# Exploring a nanobody's interface with an ANTAR domain

The target is an ANTAR domain-containing protein from Methylophilus, possibly just one domain of it. The site is mostly helical and mixes hydrophobic, polar and charged side chains.

Target sequence: MRPLITDTPAPPSSTPRILLSPADQKLVDSARDILMHQRDLSEEQAYSLLLEMAEKRKTGVADISLQLVNITKRLTI

Starting nanobody: QLQLVESGGGLVQAGGSMRLSCAASRNSGIVATGWHRQAPGKQRELVAKIDHRGTDYADSVKGRFTISRDNTKNTVYLQMNSLKVEDTAVYYCAAADFDTDAVYWGQGTQVTVSS

In silico complex, binder last:
Amino acid sequence: MRPLITDTPAPPSSTPRILLSPADQKLVDSARDILMHQRDLSEEQAYSLLLEMAEKRKTGVADISLQLVNITKRLTI
Amino acid sequence: QLQLVESGGGLVQAGGSMRLSCAASRNSGIVATGWHRQAPGKQRELVAKIDHRGTDYADSVKGRFTISRDNTKNTVYLQMNSLKVEDTAVYYCAAADFDTDAVYWGQGTQVTVSS
Repeated sequence: MRPLITDTPAPPSSTPRILLSPADQKLVDSARDILMHQRDLSEEQAYSLLLEMAEKRKTGVADISLQLVNITKRLTI
Repeated sequence: QLQLVESGGGLVQAGGSMRLSCAASRNSGIVATGWHRQAPGKQRELVAKIDHRGTDYADSVKGRFTISRDNTKNTVYLQMNSLKVEDTAVYYCAAADFDTDAVYWGQGTQVTVSS
């Protein structure tokens, strides 16, 4: 009936989409970047790792992302 | 726990160079590493940091100091060039560790710059 996703970008191709607010998506993107550089991961691998970390700590992906971003700031000039 | 061990400090003449090393007991979980320094009677200050966005420096050391990382050795370096007497301080390595949600500190290494 209605177009399914004509007005929104497609999610990353192999990682299950999680519905997040724009602010939470920004946090997830930042945490993804941290993991990509820290562990030399692709974008998809970093997202998968975030989901795994969230599951292991029994929390949401946005919360894990916030924790990751915050700890990197503890050494900020 | 994460252990950080600084090395490479000592006595150097003004204008000289010195490289500090910070060896970590593991690399997994570390998301940022930095060098701080504390001169006698002064507050500890961040000198250089390396993380996912690259490197940052205090204005007082830009162009003279370079932070770098060797992941194969779990070691972060501070190359200090054109040293000044004002750079005399105890230099501390610090690392932000996601696995324990904490910042860890080394014991410090003395750098003394003589005129």

Numbering is sequential along each chain and follows no antibody scheme. Every structure, and every gain, loss or neutral effect, is computed rather than measured. Each variant mutates the template, the best nanobody so far.

## 1. Ile30Gln

What happens when CDR1 becomes more polar through Ile30Gln? The variant is predicted to bind better and becomes the template. Both residues hydrogen-bond to target Gln38 through their backbone, so that contact cannot explain the gain. A shift elsewhere may matter: binder Phe98 trades packing against target Arg57 and Gln67 for hydrophobic Leu35.

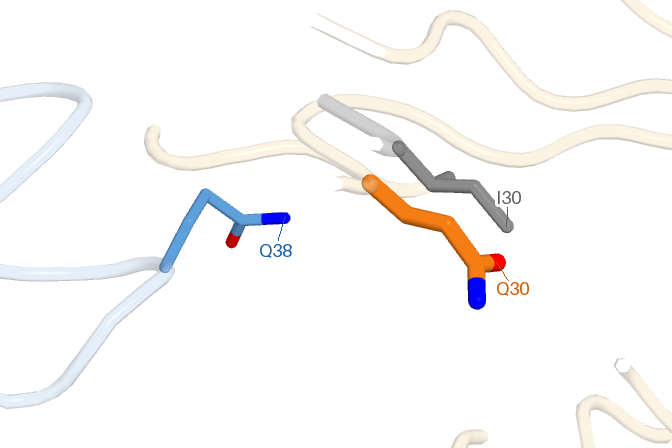
Ile30Gln beside target Gln38, with the old side chain gray, the new one orange and the target blue. The close-ups each come from a single predicted structure, whose polar contacts are dashed; only those that persist from model to model count as bonds in the text.

## 2. Gln30Ile/Thr33Ser

How does CDR1 respond to Gln30Ile/Thr33Ser? Predicted binding is worse, so the template stays. Position 30 loses its backbone bond to target Gln38, and binder Phe98 leaves target Leu35. Threonine and serine alike only graze target Leu75. The result fits a preference for Gln30, though serine may contribute.

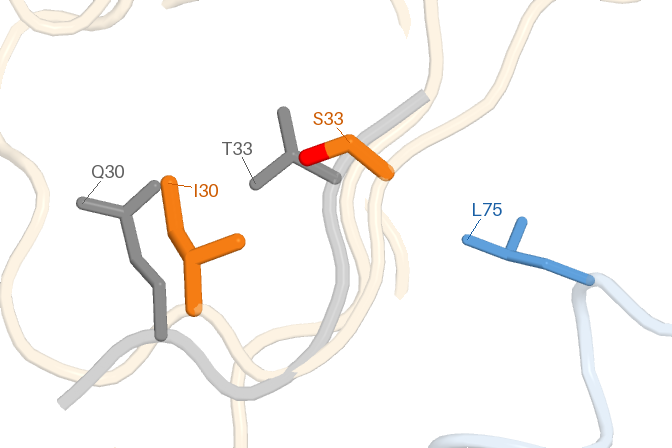
Gln30Ile/Thr33Ser with target Leu75.

## 3. Asp99Ile/Asp101Asn

What if Asp99Ile/Asp101Asn removes two negative charges from CDR3? This design is predicted to bind better, and both mutations carry forward. Asp99's salt bridge to target Arg39 gives way to a bond from Ile99's backbone to target Arg57, while position 101 stays peripheral. The backbones of binder Ser28 and Gln30 now bond to Arg39. These new bonds may outweigh the salt bridge, but neither mutation is tested alone.

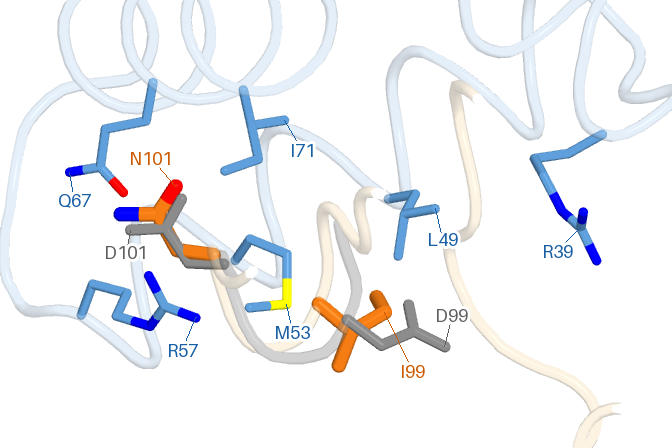
Asp99Ile/Asp101Asn with target residues including Arg39, Arg57 and Gln67.

## 4. Thr33Ser/Gly34Arg

What follows from the neighboring CDR1 mutations Thr33Ser/Gly34Arg? The pair is predicted to bind far worse and is dropped. Both original residues only brush target Leu75, and the variant yields no reliable complex, so contacts cannot explain the loss.

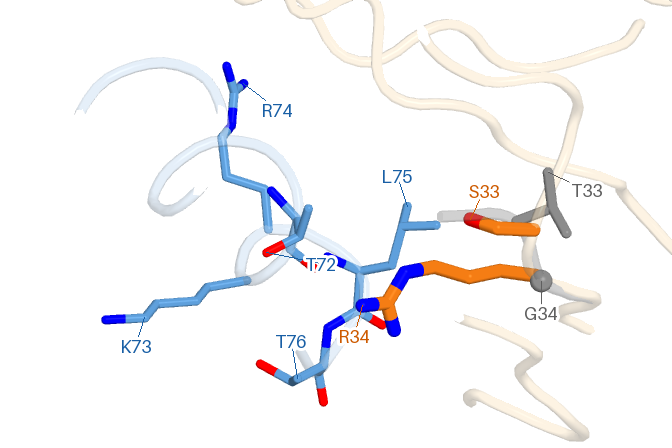
Thr33Ser/Gly34Arg overlaid on the template's pose, near target Arg74, Leu75 and Thr76.

## 5. Gly34Arg/Asp51Trp

And if that arginine has a CDR2 partner, in Gly34Arg/Asp51Trp? Now the variant is predicted to bind better, and it becomes the template. Where glycine hardly reaches target Leu75, Arg34 packs against it and hydrogen-bonds to its backbone. Trp51 keeps aspartate's backbone bond to target Gln38 and adds packing against Thr76. Binder Lys49 gains a bond to Thr76's backbone, and framework Arg69 a salt bridge to target Asp40.

The larger side chains plausibly reach the helix end well enough to offset packing lost by binder Val31 and Ala32. The credit belongs to the pair.

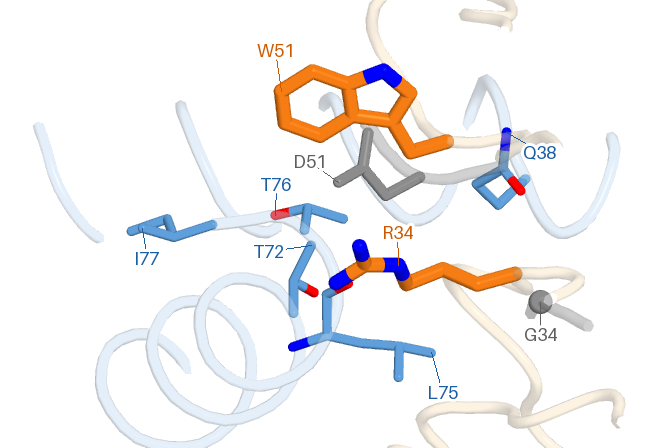
Gly34Arg/Asp51Trp with target residues including Gln38, Leu75 and Thr76.

## 6. Thr33Met/Asp97Val

What does a more hydrophobic CDR1 and CDR3 bring in Thr33Met/Asp97Val? Predicted binding is far worse, and the template stands. Thr33 and Asp97 only skim target Leu75 and Ile71, respectively. The variant cannot be placed reliably; perhaps the original residues help shape their loops.

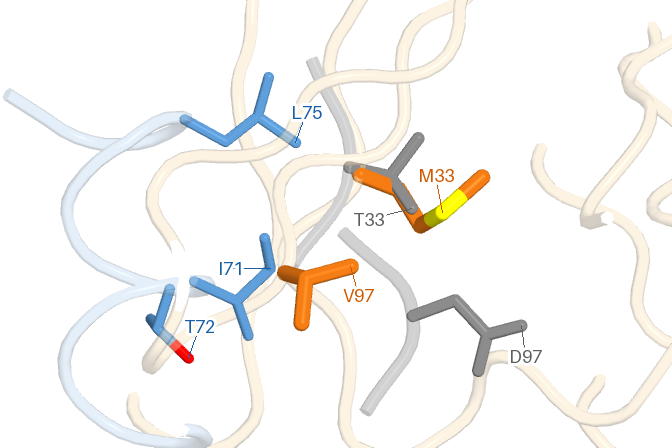
Thr33Met/Asp97Val overlaid on the template's pose, near target Ile71, Thr72 and Leu75.

## 7. Ser28Gln/Val31Phe

How do larger CDR1 side chains fare in Ser28Gln/Val31Phe? The variant is predicted to bind much worse and is set aside. In the template, Ser28's backbone bonds to target Arg39, and Val31 rests against target Ile34. Phenylalanine might crowd that spot, though no trustworthy pose is available to show it.

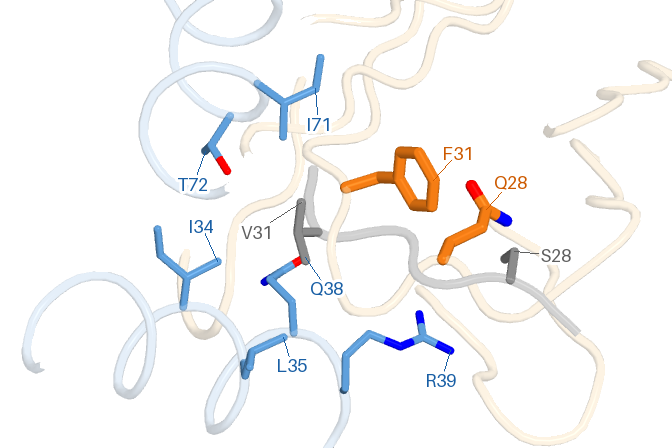
Ser28Gln/Val31Phe overlaid on the template's pose, near target Ile34, Gln38 and Arg39.

## 8. Ala95Asp/Asp97Ile

What if Ala95Asp/Asp97Ile moves a charge along CDR3? Binding is expected to be far worse, so neither mutation is kept. Ala95 lightly touches target Leu75, as Asp97 does Ile71, and the new contacts are unresolved. A carboxylate near leucine could be costly, as could losing Asp97.

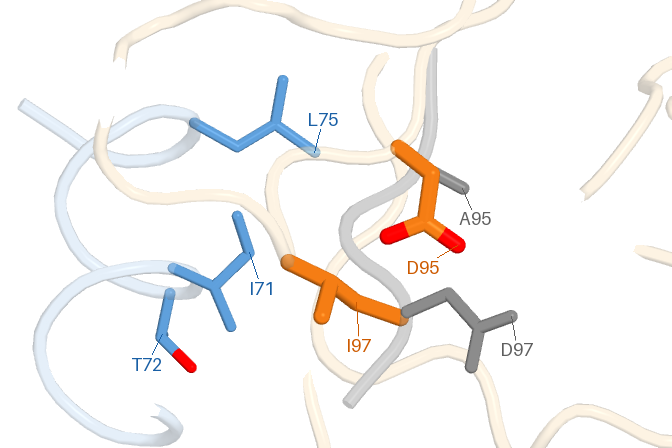
Ala95Asp/Asp97Ile overlaid on the template's pose, near target Ile71, Thr72 and Leu75.

## 9. Lys49Phe/Asp97Leu

What comes of exchanging CDR2 and CDR3 charges for hydrophobic groups in Lys49Phe/Asp97Leu? This variant is predicted to bind far worse and is discarded. No dependable complex emerges, but phenylalanine cannot supply lysine's hydrogen bond to the backbone of target Thr76. Replacing Asp97 is again a suspect, though never in isolation.

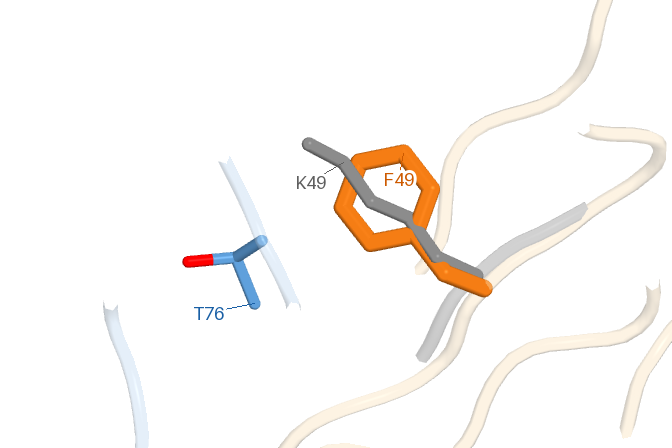
Lys49Phe overlaid on the template's pose, beside target Thr76.

## 10. His52Val/Ala96Met

Where does His52Val/Ala96Met lead, shrinking a CDR2 residue and enlarging one in CDR3? To much worse predicted binding, leaving the template unchanged. His52 normally lies against target Ile34 and His37, and Ala96 against target Ile71 and Leu75. Valine may fall short or methionine may overfill its space; the variant's placement is too uncertain to tell.

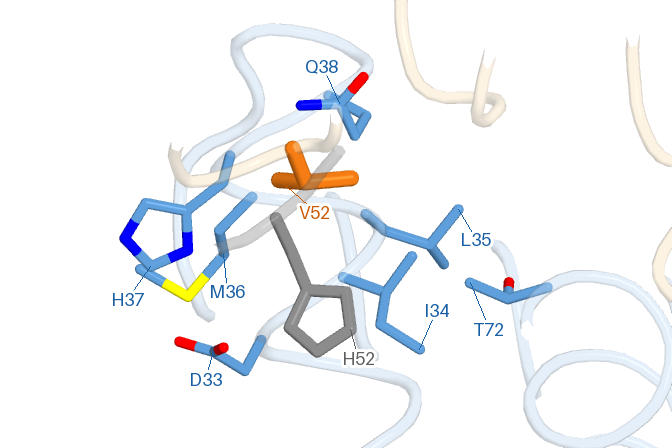
His52Val overlaid on the template's pose, near target Asp33, Ile34 and His37.

## 11. His52Ile/Asn101Tyr

How about His52Ile/Asn101Tyr, in the same loops? It too is predicted to bind far worse and is dropped. The histidine ring that meets target Ile34 and His37 is gone, and bulky tyrosine replaces an asparagine that skirts target Arg57, Gln67 and Ile71. Without a convincing pose, either could be responsible.

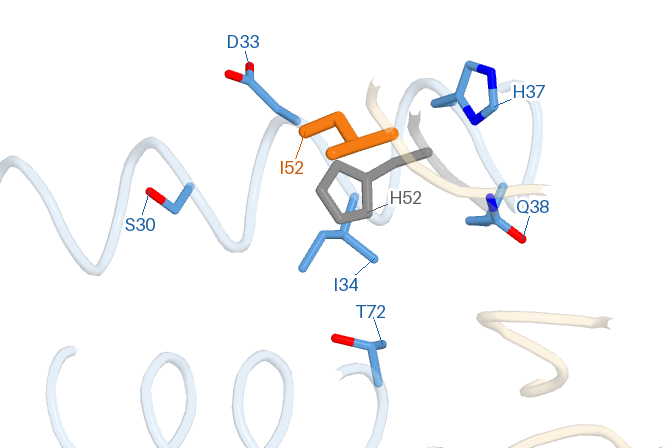
His52Ile with target residues including Ile34, His37 and Gln38.

## 12. Arg34Met/Phe98Met

What do methionines do in CDR1 and CDR3 with Arg34Met/Phe98Met? The design is predicted to bind far worse, so the template remains. Met34 still packs against target Leu75 but lacks arginine's bond to its backbone. Met98 retains target Leu35, Met53 and Leu68 but loses Leu49. Binder Lys49 and Trp51 also lose their bond and packing, respectively, at target Thr76. Hydrophobic character alone seems insufficient at one or both positions.

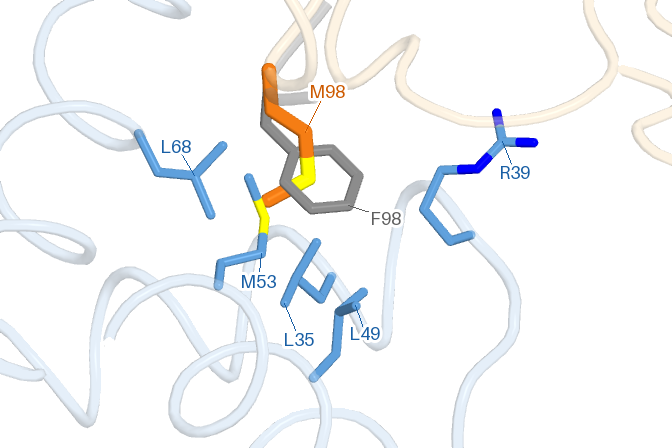
Phe98Met with target Leu35, Arg39, Leu49, Met53 and Leu68.

## 13. Ile50Tyr

What does a single new CDR2 ring, Ile50Tyr, do? It makes predicted binding far worse and is not kept. Isoleucine scarcely meets target Gln38, whereas tyrosine packs against His37 and Gln38. However, binder Arg69 loses its hydrogen bonds to both and sits near the like charge of target Arg39. The added packing apparently displaces a more valuable polar network.

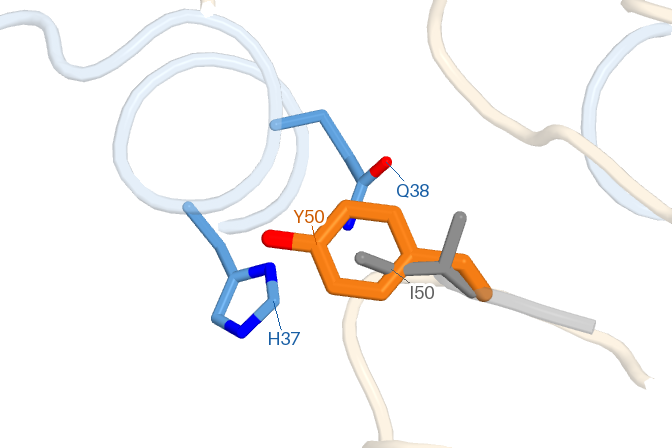
Ile50Tyr beside target His37 and Gln38.

## 14. Val103Tyr

How does CDR3 take to Val103Tyr? The variant is predicted to bind much worse, and valine stays. Valine fits against target Ile71 and Arg74, while tyrosine gives no credible complex. Its long ring may be too large here.

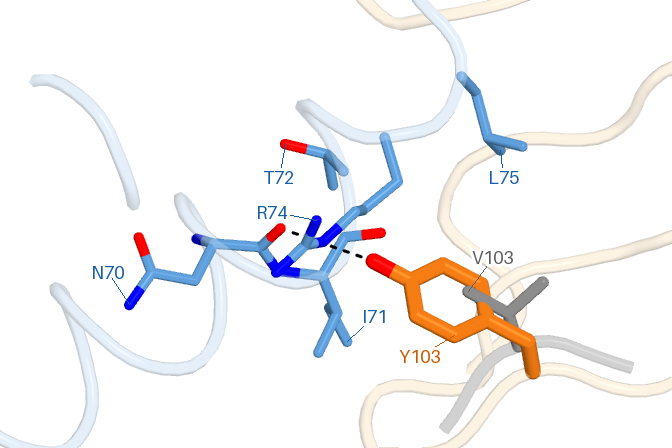
Val103Tyr with target residues including Ile71, Arg74 and Leu75.

## 15. Ser28Pro/Ala32Met

What is the effect of Ser28Pro/Ala32Met in CDR1? Computed binding is far worse, and the template holds. Ser28's backbone bonds to target Arg39, while Ala32 sits just within reach of target Gln38, Thr72, Leu75 and Thr76. Proline could distort the loop, or methionine crowd the interface, but no reliable pose settles this.

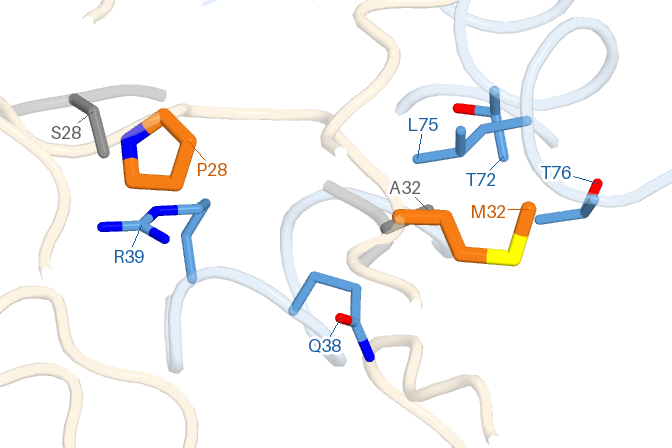
Ser28Pro/Ala32Met overlaid on the template's pose, near target Arg39, Thr72 and Leu75.

## 16. Val103Ile

Does one extra carbon in CDR3, Val103Ile, matter? The variant is predicted to bind about as well, and the template is retained. Isoleucine keeps valine's packing against target Ile71 and Arg74 and adds Leu75. Modest growth seems tolerated without clear benefit.

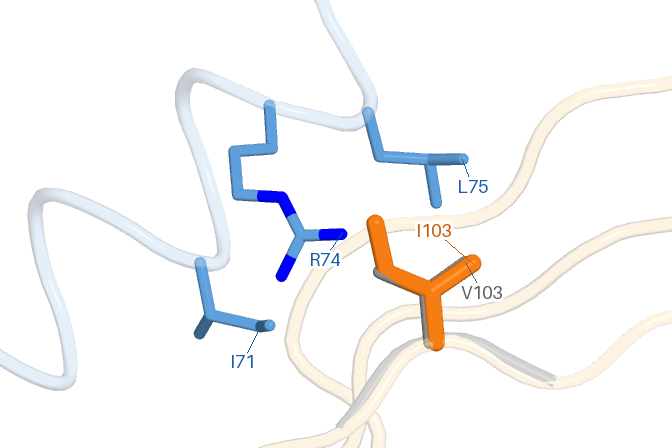
Val103Ile beside target Ile71, Arg74 and Leu75.

## The resulting design

The best design carries Ile30Gln/Gly34Arg/Asp51Trp/Asp99Ile/Asp101Asn. It is predicted to bind far better than the start, with moderate confidence in the modelled interface.

Its sequence: QLQLVESGGGLVQAGGSMRLSCAASRNSGQVATRWHRQAPGKQRELVAKIWHRGTDYADSVKGRFTISRDNTKNTVYLQMNSLKVEDTAVYYCAAADFITNAVYWGQGTQVTVSS

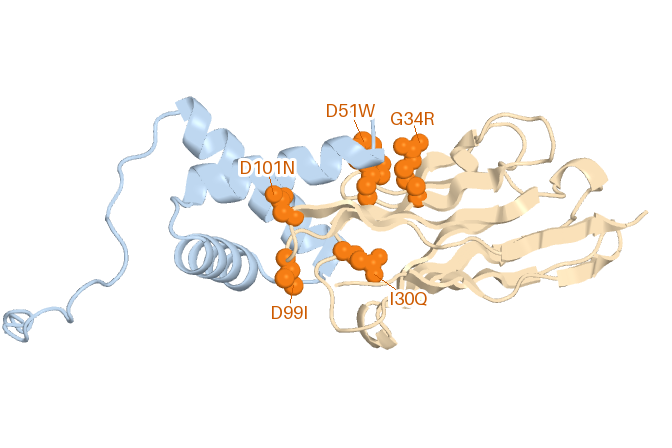
The whole complex, with the target pale blue, the binder pale orange and mutated side chains as orange spheres.

## What does this target want?

The predictions favor hydrophobic CDR3 side chains of suitable size: aromatic Phe98 against target Leu35, Leu49, Met53 and Leu68, small Ala96 against target Ile71 and Leu75, and valine or isoleucine at 103. Binder Val31 and His52 cover target Ile34.

Around this packing, they favor hydrogen bonds. Long, basic Arg34 and Lys49 reach the target backbone at Leu75 and Thr76, with binder Trp51 packing alongside. The binder's backbone engages target Arg39 from Ser28 and Gln30, and target Arg57 from Ile99, with the neutral pair at 99 and 101 preferred over aspartates. Framework Arg69 and Asn71 supply polar partners for the target stretch from His37 to Asp40.

The clearest predicted liabilities are tyrosines at binder positions 50 and 103. Replacing binder Ser28, Thr33, His52 or Asp97 also repeatedly accompanies worse predicted binding, although that warning rests on paired mutations.